# Fitting a minibinder to a GyrI-like domain

The binder covers a surface of the GyrI-like domain-containing protein from Evansella where helices and loops border a stretch of β-sheet. Aromatic and charged side chains lie close together here. The binder, 85 residues long, meets them mainly with its second helix and the loop that follows.

Target sequence: METAEVKIVKKPSFQVTGLKWEGGFRQAAKGRIRDTIEEFIDREEEVENPTDTSRMWGLSYHTMPDGFTHYTGYEVEGEAELPDGMEAVIVPEYTYAVYSHRKGQDIGSSYARLSQWIQENGYVPFKEEDLPDYDPLPMKFELYNYENILSEVPEFDIYIPVTKK

Starting binder sequence: SSEEERERIREVLEEAVAEYRRKVPDDLSEEERLDKVLDFAYMAFWQNYGPSGQLIIEELASDGDEYVFRVRAGGRIFVLRVKKQ

Folding the sequences together gives this model.
Amino acid sequence: METAEVKIVKKPSFQVTGLKWEGGFRQAAKGRIRDTIEEFIDREEEVENPTDTSRMWGLSYHTMPDGFTHYTGYEVEGEAELPDGMEAVIVPEYTYAVYSHRKGQDIGSSYARLSQWIQENGYVPFKEEDLPDYDPLPMKFELYNYENILSEVPEFDIYIPVTKK
Amino acid sequence: SSEEERERIREVLEEAVAEYRRKVPDDLSEEERLDKVLDFAYMAFWQNYGPSGQLIIEELASDGDEYVFRVRAGGRIFVLRVKKQ
């Protein structure tokens, strides 16, 4: 197994301009969230002041008992008008455990290794109080290379907000 | 390995069934129960594989004291039995 190092990263608050998808976990698995990602790609040039158009955020929040909220977009800087139907998402300053998922690795194994590392290294996943209790990782942020976000074998960095035990 | 992948998926489904049992009252019809089990299974897939996971439950059946899941994981199909308990 190729070993990827888990890194602790403190990242200041940042903003993402992007498209929101909300729905059930089953709907997402059957491709509904992919339609929203495709729409963002078609409209990505509408986003003002992106900090890096080679990378796209997927921000997932376990917001409902039977579903989640996902934002697909660019990190942005400065003031800008929002394109029609897009939203500004403010991510607070967090400390993250970060794991790089490589092409060809099993995604579940990547998440499992990251979760195990967090537990073993004196951290706990940070959980906003208003998220459901069922999810040990209630905020899952993924940072993709733009070219890979729709790939059948994607590469991305997994960012999990954490705090010290 | 394919054996490790199968066991991981089965463990995730065991977690899903356990959570279903804790949260859902037992006054549902069999069809409603299977539908709810599917919802919990997909939630568990999201929790353990993230939003980028590619697991599809093609069939779910009740067989005695077990649920039988037919799961497509990319190009592989697993038939997994999980205790209802």
């Amino acid at each position: 197994m190729e070993t990827a190092e888990v890194k602790i990263v403190k990242k200041p608050s940042f903003q993402v301009t992007g498209l929101k998808w909300e729905g059930g976990f089953r709907q997402a698995a059957k491709g509904r969230i992919r339609d929203t990602i495709e729409e963002f790609i078609d409209r990505e040039e509408e986003v003002e002041n992106p900090t890096d158009t080679s990378r796209m955020w997927g921000l997932s929040y376990h917001t409902m008992p039977d579903g989640f909220t996902h934002y697909t977009g660019y990190e942005v800087e400065g003031e800008a008008e929002l394109p029609d139907g897009m939203e500004a998402v403010i991510v607070p300053e967090y400390t993250y455990a970060v794991y790089s998922h490589r092409k060809g690795q099993d995604i579940g194994s990547s998440y499992a290794r990251l979760s195990q590392w967090i537990q073993e290294n004196g951290y706990v996943p940070f959980k906003e109080e208003d998220l459901p209790d069922y999810d040990p990782l209630p905020m899952k942020f993924e940072l993709y290379n733009y070219e890979n976000i729709l790939s059948e074998v994607p590469e991305f960095d997994i960012y999990i907000p954490v705090t010290k035990k | 390995s394919s054996e490790e992948e199968r066991e991981r998926i089965r463990e995730v489904l065991e977690e899903a069934v356990a959570e279903y049992r804790r949260k859902v009252p037992d006054d549902l019809s069999e069809e409603e129960r299977l539908d709810k089990v599917l919802d919990f299974a997909y939630m568990a897939f999201w929790q353990n594989y993230g939003p980028s996971g590619q697991l599809i439950i093609e069939e779910l059946a009740s067989d005695g004291d077990e649920y039988v899941f037919r799961v497509r994981a990319g190009g592989r199909i697993f038939v997994l039995r999980v205790k209802k308990q």

All structures and binding outcomes below are computational predictions, and none has been measured. Each design is built on the best design so far and compared with it. Substitutions always refer to the binder and are carried forward only where stated.

## The second helix and its neighbours

The first design combines D39E and I56F, and predicted affinity is about the same. In the second helix, D39 forms a salt bridge with target R26, whereas the longer glutamate scarcely reaches it. In the first strand, phenylalanine keeps the contact of I56 with target A29 and adds K30. The loss and gain may cancel, or both may matter little.

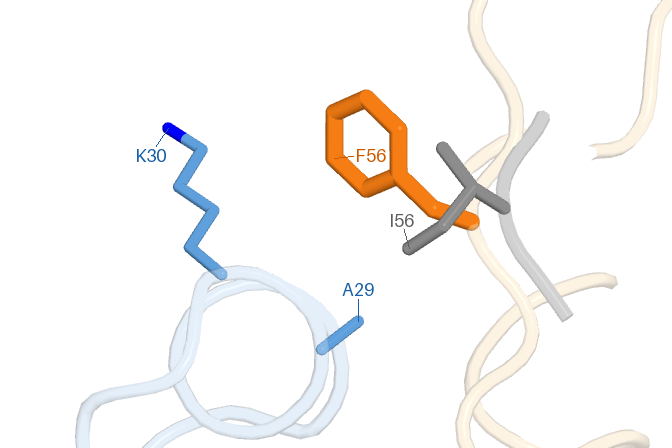
Close-up of I56F near target A29 and K30, with the old side chain in gray, the new one in orange and target residues in blue. These views use one predicted model apiece and draw its polar contacts as dashes; only those that persist from model to model count as bonds in the text.

M43A also leaves predicted affinity essentially unchanged. Methionine rests against target F25, and alanine still touches that ring, suggesting that the long side chain adds little.

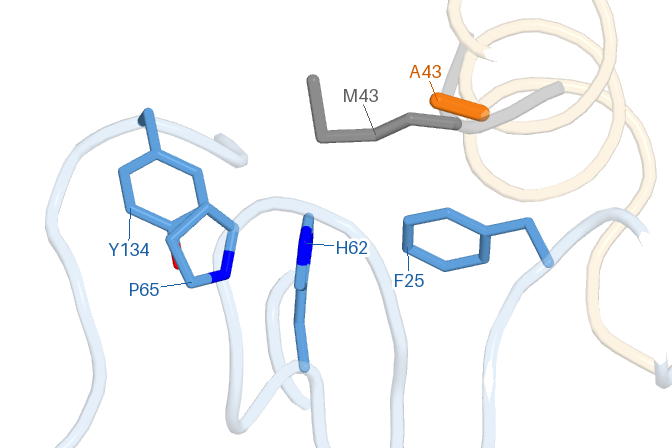
M43A with target F25, H62, P65 and Y134.

With Y42R, predicted affinity falls sharply. Y42 lies against target F25, R26 and A29, but with arginine the model cannot place the binder reliably. A likely reason is that a flat packing surface is lost while a positive charge arrives beside target R26.

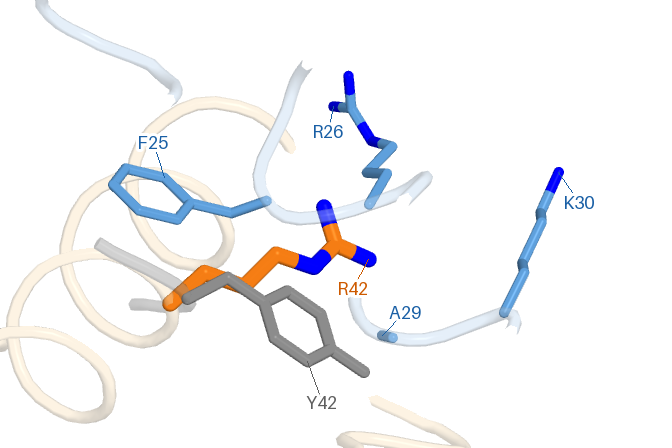
Y42R with target F25, R26, A29 and K30.

## The loop and the rim of the interface

The L55F design is about as likely to bind, by the model. Leucine at this loop position only grazes target A29, and the larger phenylalanine does no more.

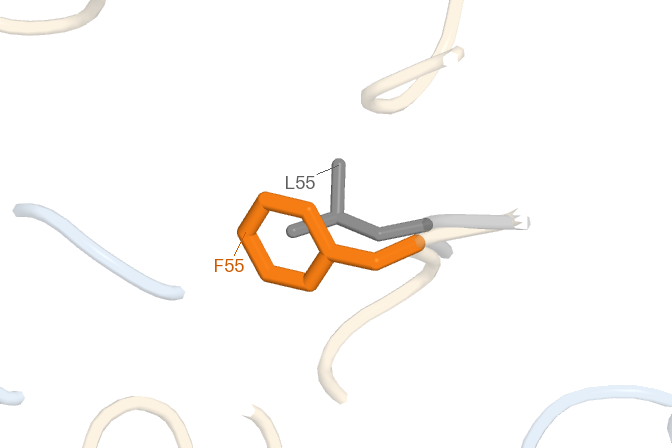
L55F, with no target residue close enough to be drawn.

P51Y makes no appreciable difference to predicted affinity. The loop proline sits against target S60, K140 and E142. Tyrosine keeps E142, reaches I33, I37, F68 and H70 on the target, and both contacts and hydrogen-bonds to Y144. A wider set of contacts does not guarantee a better prediction.

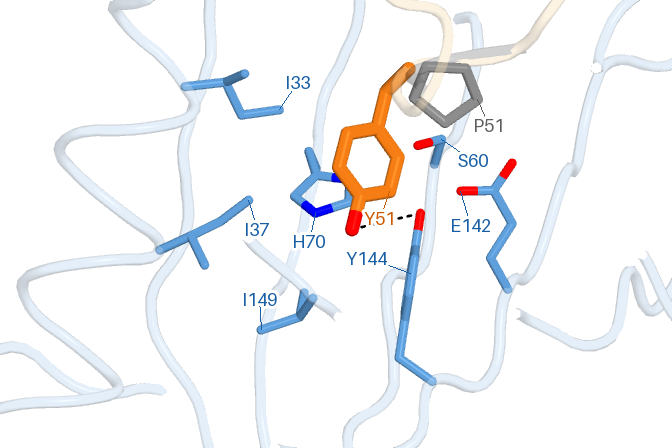
P51Y among target I33, I37, S60, H70, E142 and Y144.

Y49T together with S52Y is level with the starting design by the score. At the end of the second helix, Y49 lies on target G108, which threonine only brushes. In the loop, S52 hydrogen-bonds to target E142 and Y144, while tyrosine instead rests against target I37 and Y144. Binder R8 also gains a salt bridge to target D106 and a hydrogen bond to S109, so compensation is possible.

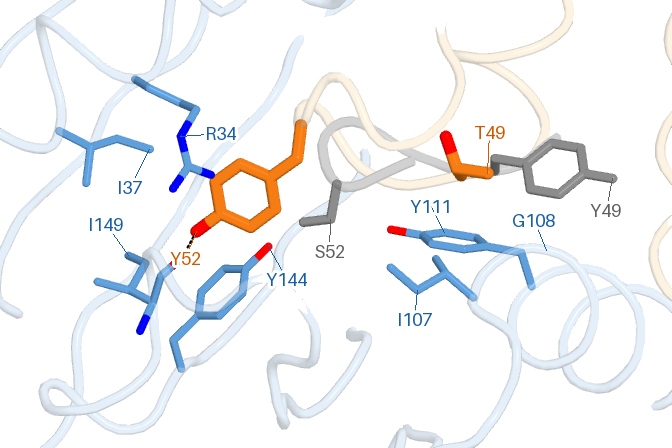
S52Y and Y49T with target R34, I37, I107, G108, Y111 and Y144.

After K23A, predicted affinity holds steady. Neither residue at this first-helix position makes lasting contact with the target, and a shift of binder P51 from target K140 toward H70 has no evident effect.

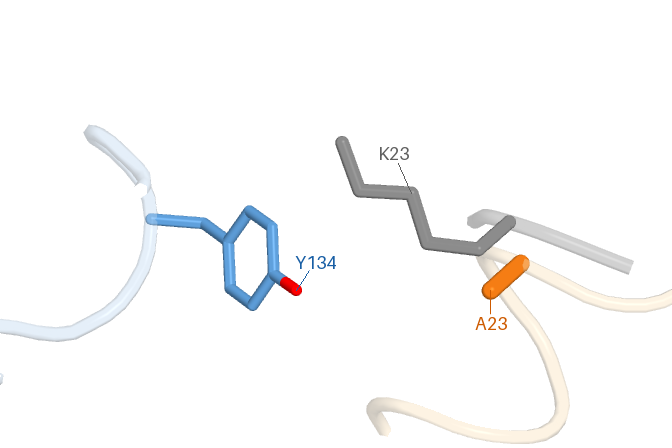
K23A with target Y134.

## Side chains facing target F25 and R26

L38W is expected to bind about as well as the best design so far. Leucine and tryptophan both lie against target R26, and the larger ring finds no new partner.

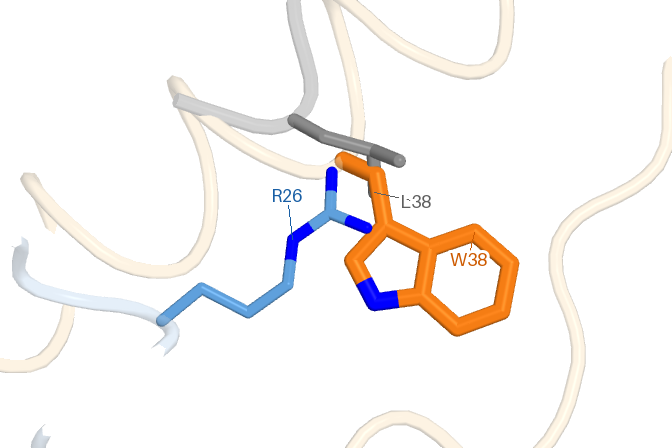
L38W beside target R26.

Pairing R8L with M43S has no clear effect on predicted affinity. In the first helix, R8 only skims target G108 and A112, and leucine likewise skims S109. Serine at position 43 still touches target F25, again suggesting that methionine is dispensable.

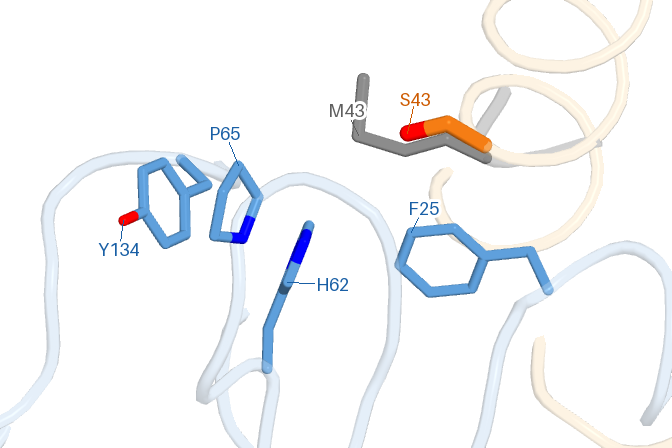
M43S with target F25, H62, P65 and Y134.

The design carrying E19K and Y42W is expected to be a weaker binder. No dependable pose emerges, so its contacts cannot be read. E19, in the first helix, has no lasting target contact, which makes the loss of Y42 against target F25, R26 and A29 the likelier cause. Tryptophan may fit that site poorly, although its effect is not isolated.

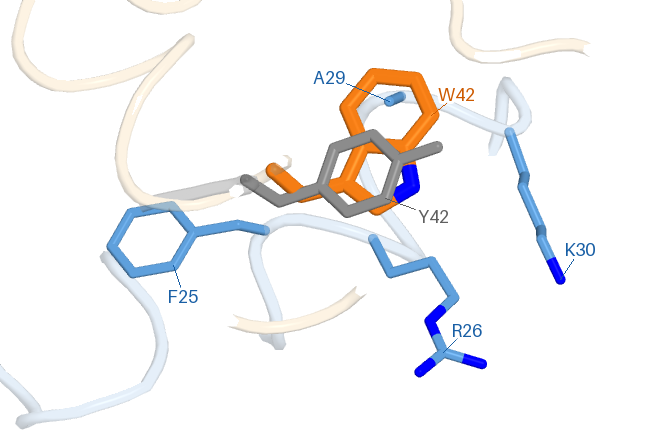
Y42W with target F25, R26, A29 and K30.

## The turn from helix to loop

With Q54R, predicted affinity increases. Glutamine in the binder loop hydrogen-bonds to the backbone of target E152, while arginine bonds to the backbone of S151. Its long side chain and guanidinium group may suit the carbonyls of this target loop. However, it also brings positive charge close to target R34, so the contacts do not fully explain the gain. Q54R is carried forward.

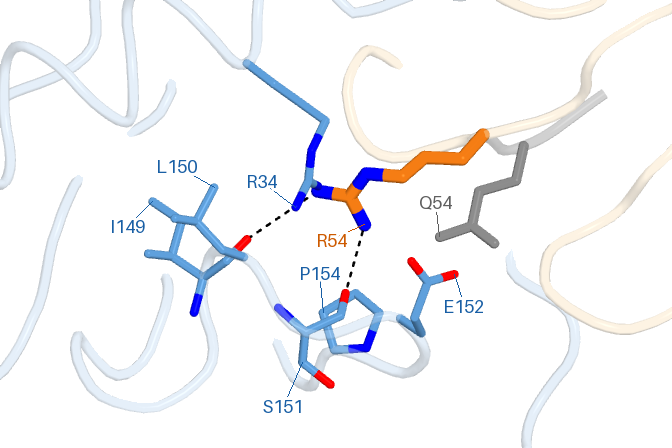
Q54R with target R34, I149, S151, E152 and P154.

N48L combined with Y49A is inferior by the score. N48, in the second helix, lightly touches target I107, G108 and Y111, and leucine settles against G108. Alanine, however, gives up the close packing of Y49 on target I107 and G108. Binder S52 also loses its hydrogen bonds, while binder R72 gains a salt bridge with target E152. Either substitution could be responsible for the decline.

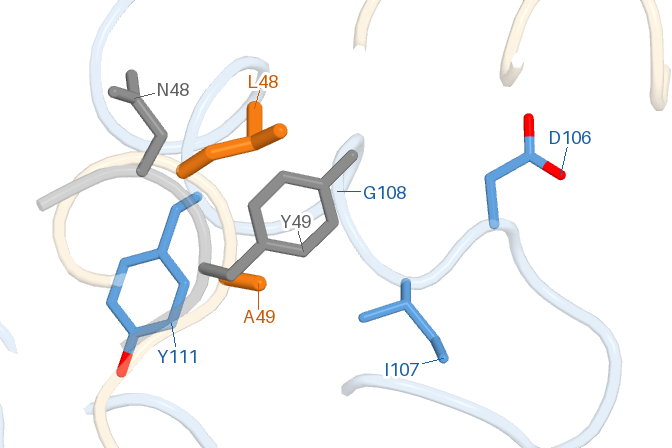
Y49A and N48L with target D106, I107, G108 and Y111.

S52A raises predicted affinity. The serine hydrogen bonds to target E142 and Y144 disappear, as does its contact with F156, and the alanine backbone bonds to target R34. Binder Y49 gains a hydrogen bond to target D106. Binder R54 leaves target R34 and S151 and lies against I107. A small nonpolar residue may let the loop settle more favorably, outweighing the lost bonds. S52A joins Q54R in the best design so far.

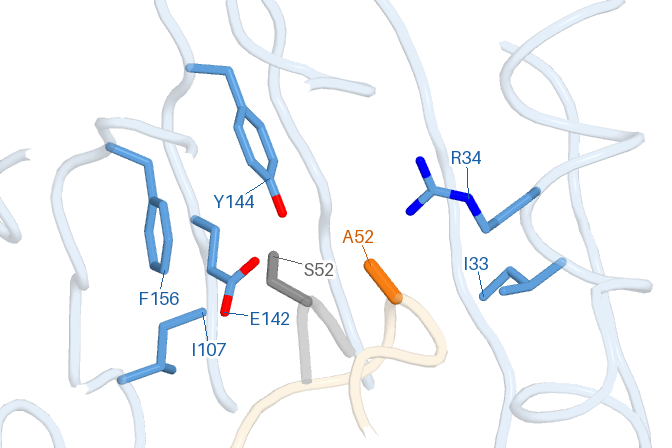
S52A with target I33, R34, I107, E142, Y144 and F156.

The N48I design is far less likely to bind, by the model. Both side chains merely graze target I107, G108 and Y111, so direct contacts do not explain the drop. Nearby, binder Y49 loses its hydrogen bond and packing with target D106, and binder R8 trades a bond to the target G108 backbone for a salt bridge with D106. Asparagine may support a local geometry that hydrophobic residues disturb, which would also fit the design containing N48L.

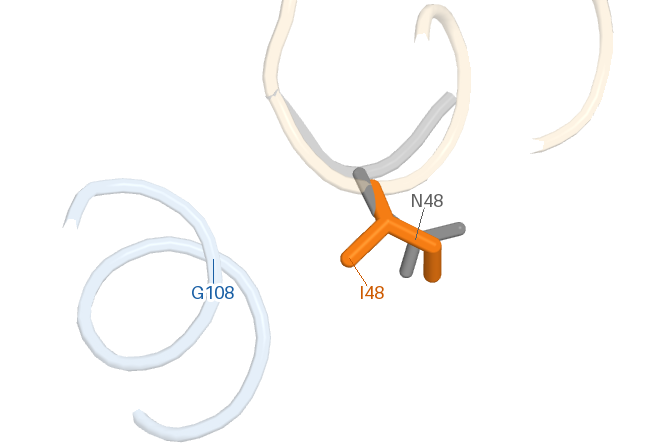
N48I beside target G108.

When Y49P and G53A are introduced together, predicted affinity decreases steeply. The model finds no reliable arrangement for the complex. Proline removes the ring that contacts target D106, I107 and G108, and it may distort the helix end. G53 only skirts target A28, A29 and I33, but the loop may need the backbone freedom of glycine. The two effects cannot be separated.

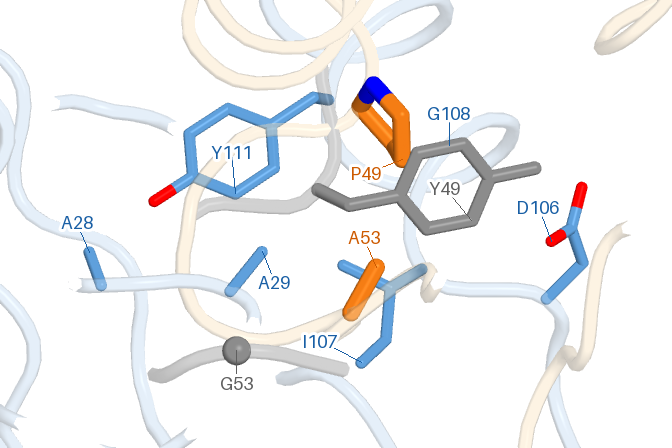
Y49P and G53A with target A28, A29, D106, I107, G108 and Y111.

## The patch around target F25 and H62

M43I leaves predicted affinity about where it was. Branched isoleucine touches target F25 just as methionine, alanine and serine do.

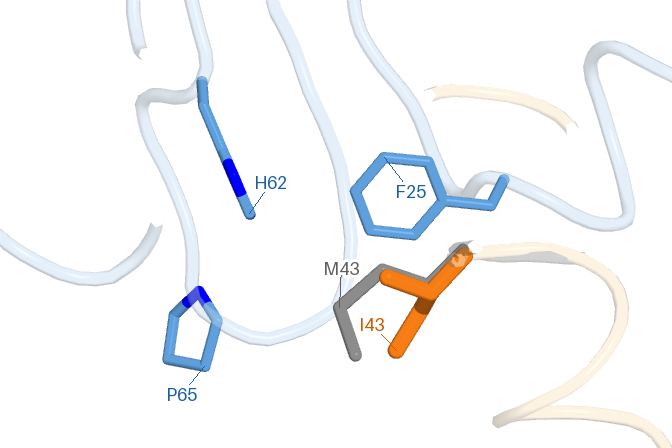
M43I with target F25, H62 and P65.

The combination of E5G and W46Y is superior by the score. In the first helix, glycine removes a negative charge that sits against target D106. In the second helix, tyrosine keeps the packing of tryptophan on target F25, H62 and F68, gives up Y61, and forms a hydrogen bond to S60. Binder Q47 regains a bond to the backbone of target Y134, while binder R54 loses a salt bridge with target E142 and returns near R34. Reduced repulsion and the new hydroxyl bond are both plausible causes, and neither substitution is tested alone. Both are kept.

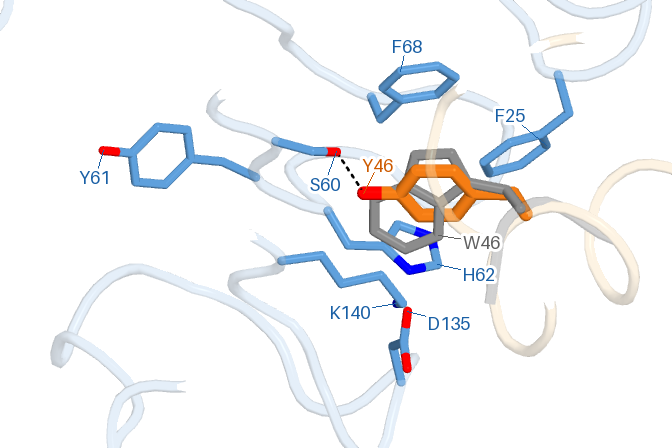
W46Y with target F25, S60, Y61, H62, F68 and K140.

## The assembled interface

The best design overall carries E5G, W46Y, S52A and Q54R. It is expected to be a much stronger binder than the starting design, and its interface is modelled with confidence.

Final binder sequence: SSEEGRERIREVLEEAVAEYRRKVPDDLSEEERLDKVLDFAYMAFYQNYGPAGRLIIEELASDGDEYVFRVRAGGRIFVLRVKKQ

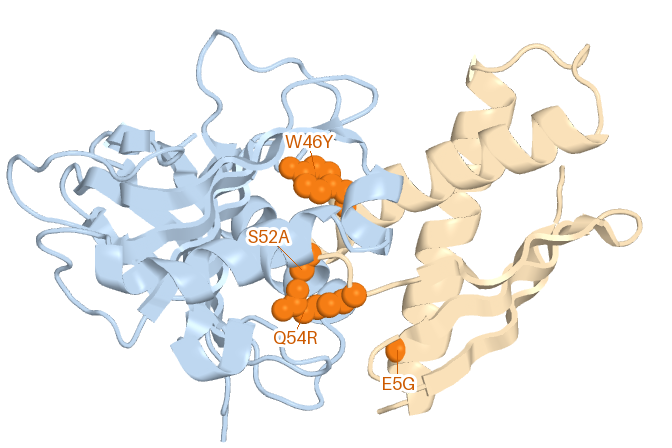
The whole final complex, with the target in pale blue, the binder in pale orange and side chains that differ from the start as orange spheres.

The predictions favor a helix that presents aromatic rings to this target. Tyrosine at binder position 42 covers target F25, R26 and A29. Tyrosine at 46 lies against target F25, H62 and F68 and bonds to S60, while tyrosine at 49 meets target D106, I107 and G108. Binder D35 and D39 pair with target R26, although the D39 salt bridge may be dispensable.

In the binder loop, the predictions favor small, nonpolar alanine at 52 and arginine at 54, which in the final model bonds to the backbone of target I149 and rests on P154. Proline at 51 packs against the target sheet, and tyrosine serves about equally well. Removing the acid at binder position 5, beside target D106, may also help.

Binder positions 23, 38, 43 and 55 tolerate the substitutions tried, with no predicted gain from extra bulk. The changes to avoid are arginine at 42 and isoleucine at 48. Tryptophan at 42, leucine at 48, alanine or proline at 49 and alanine at 53 are also suspect, although each appears only as part of a pair that lowers predicted affinity.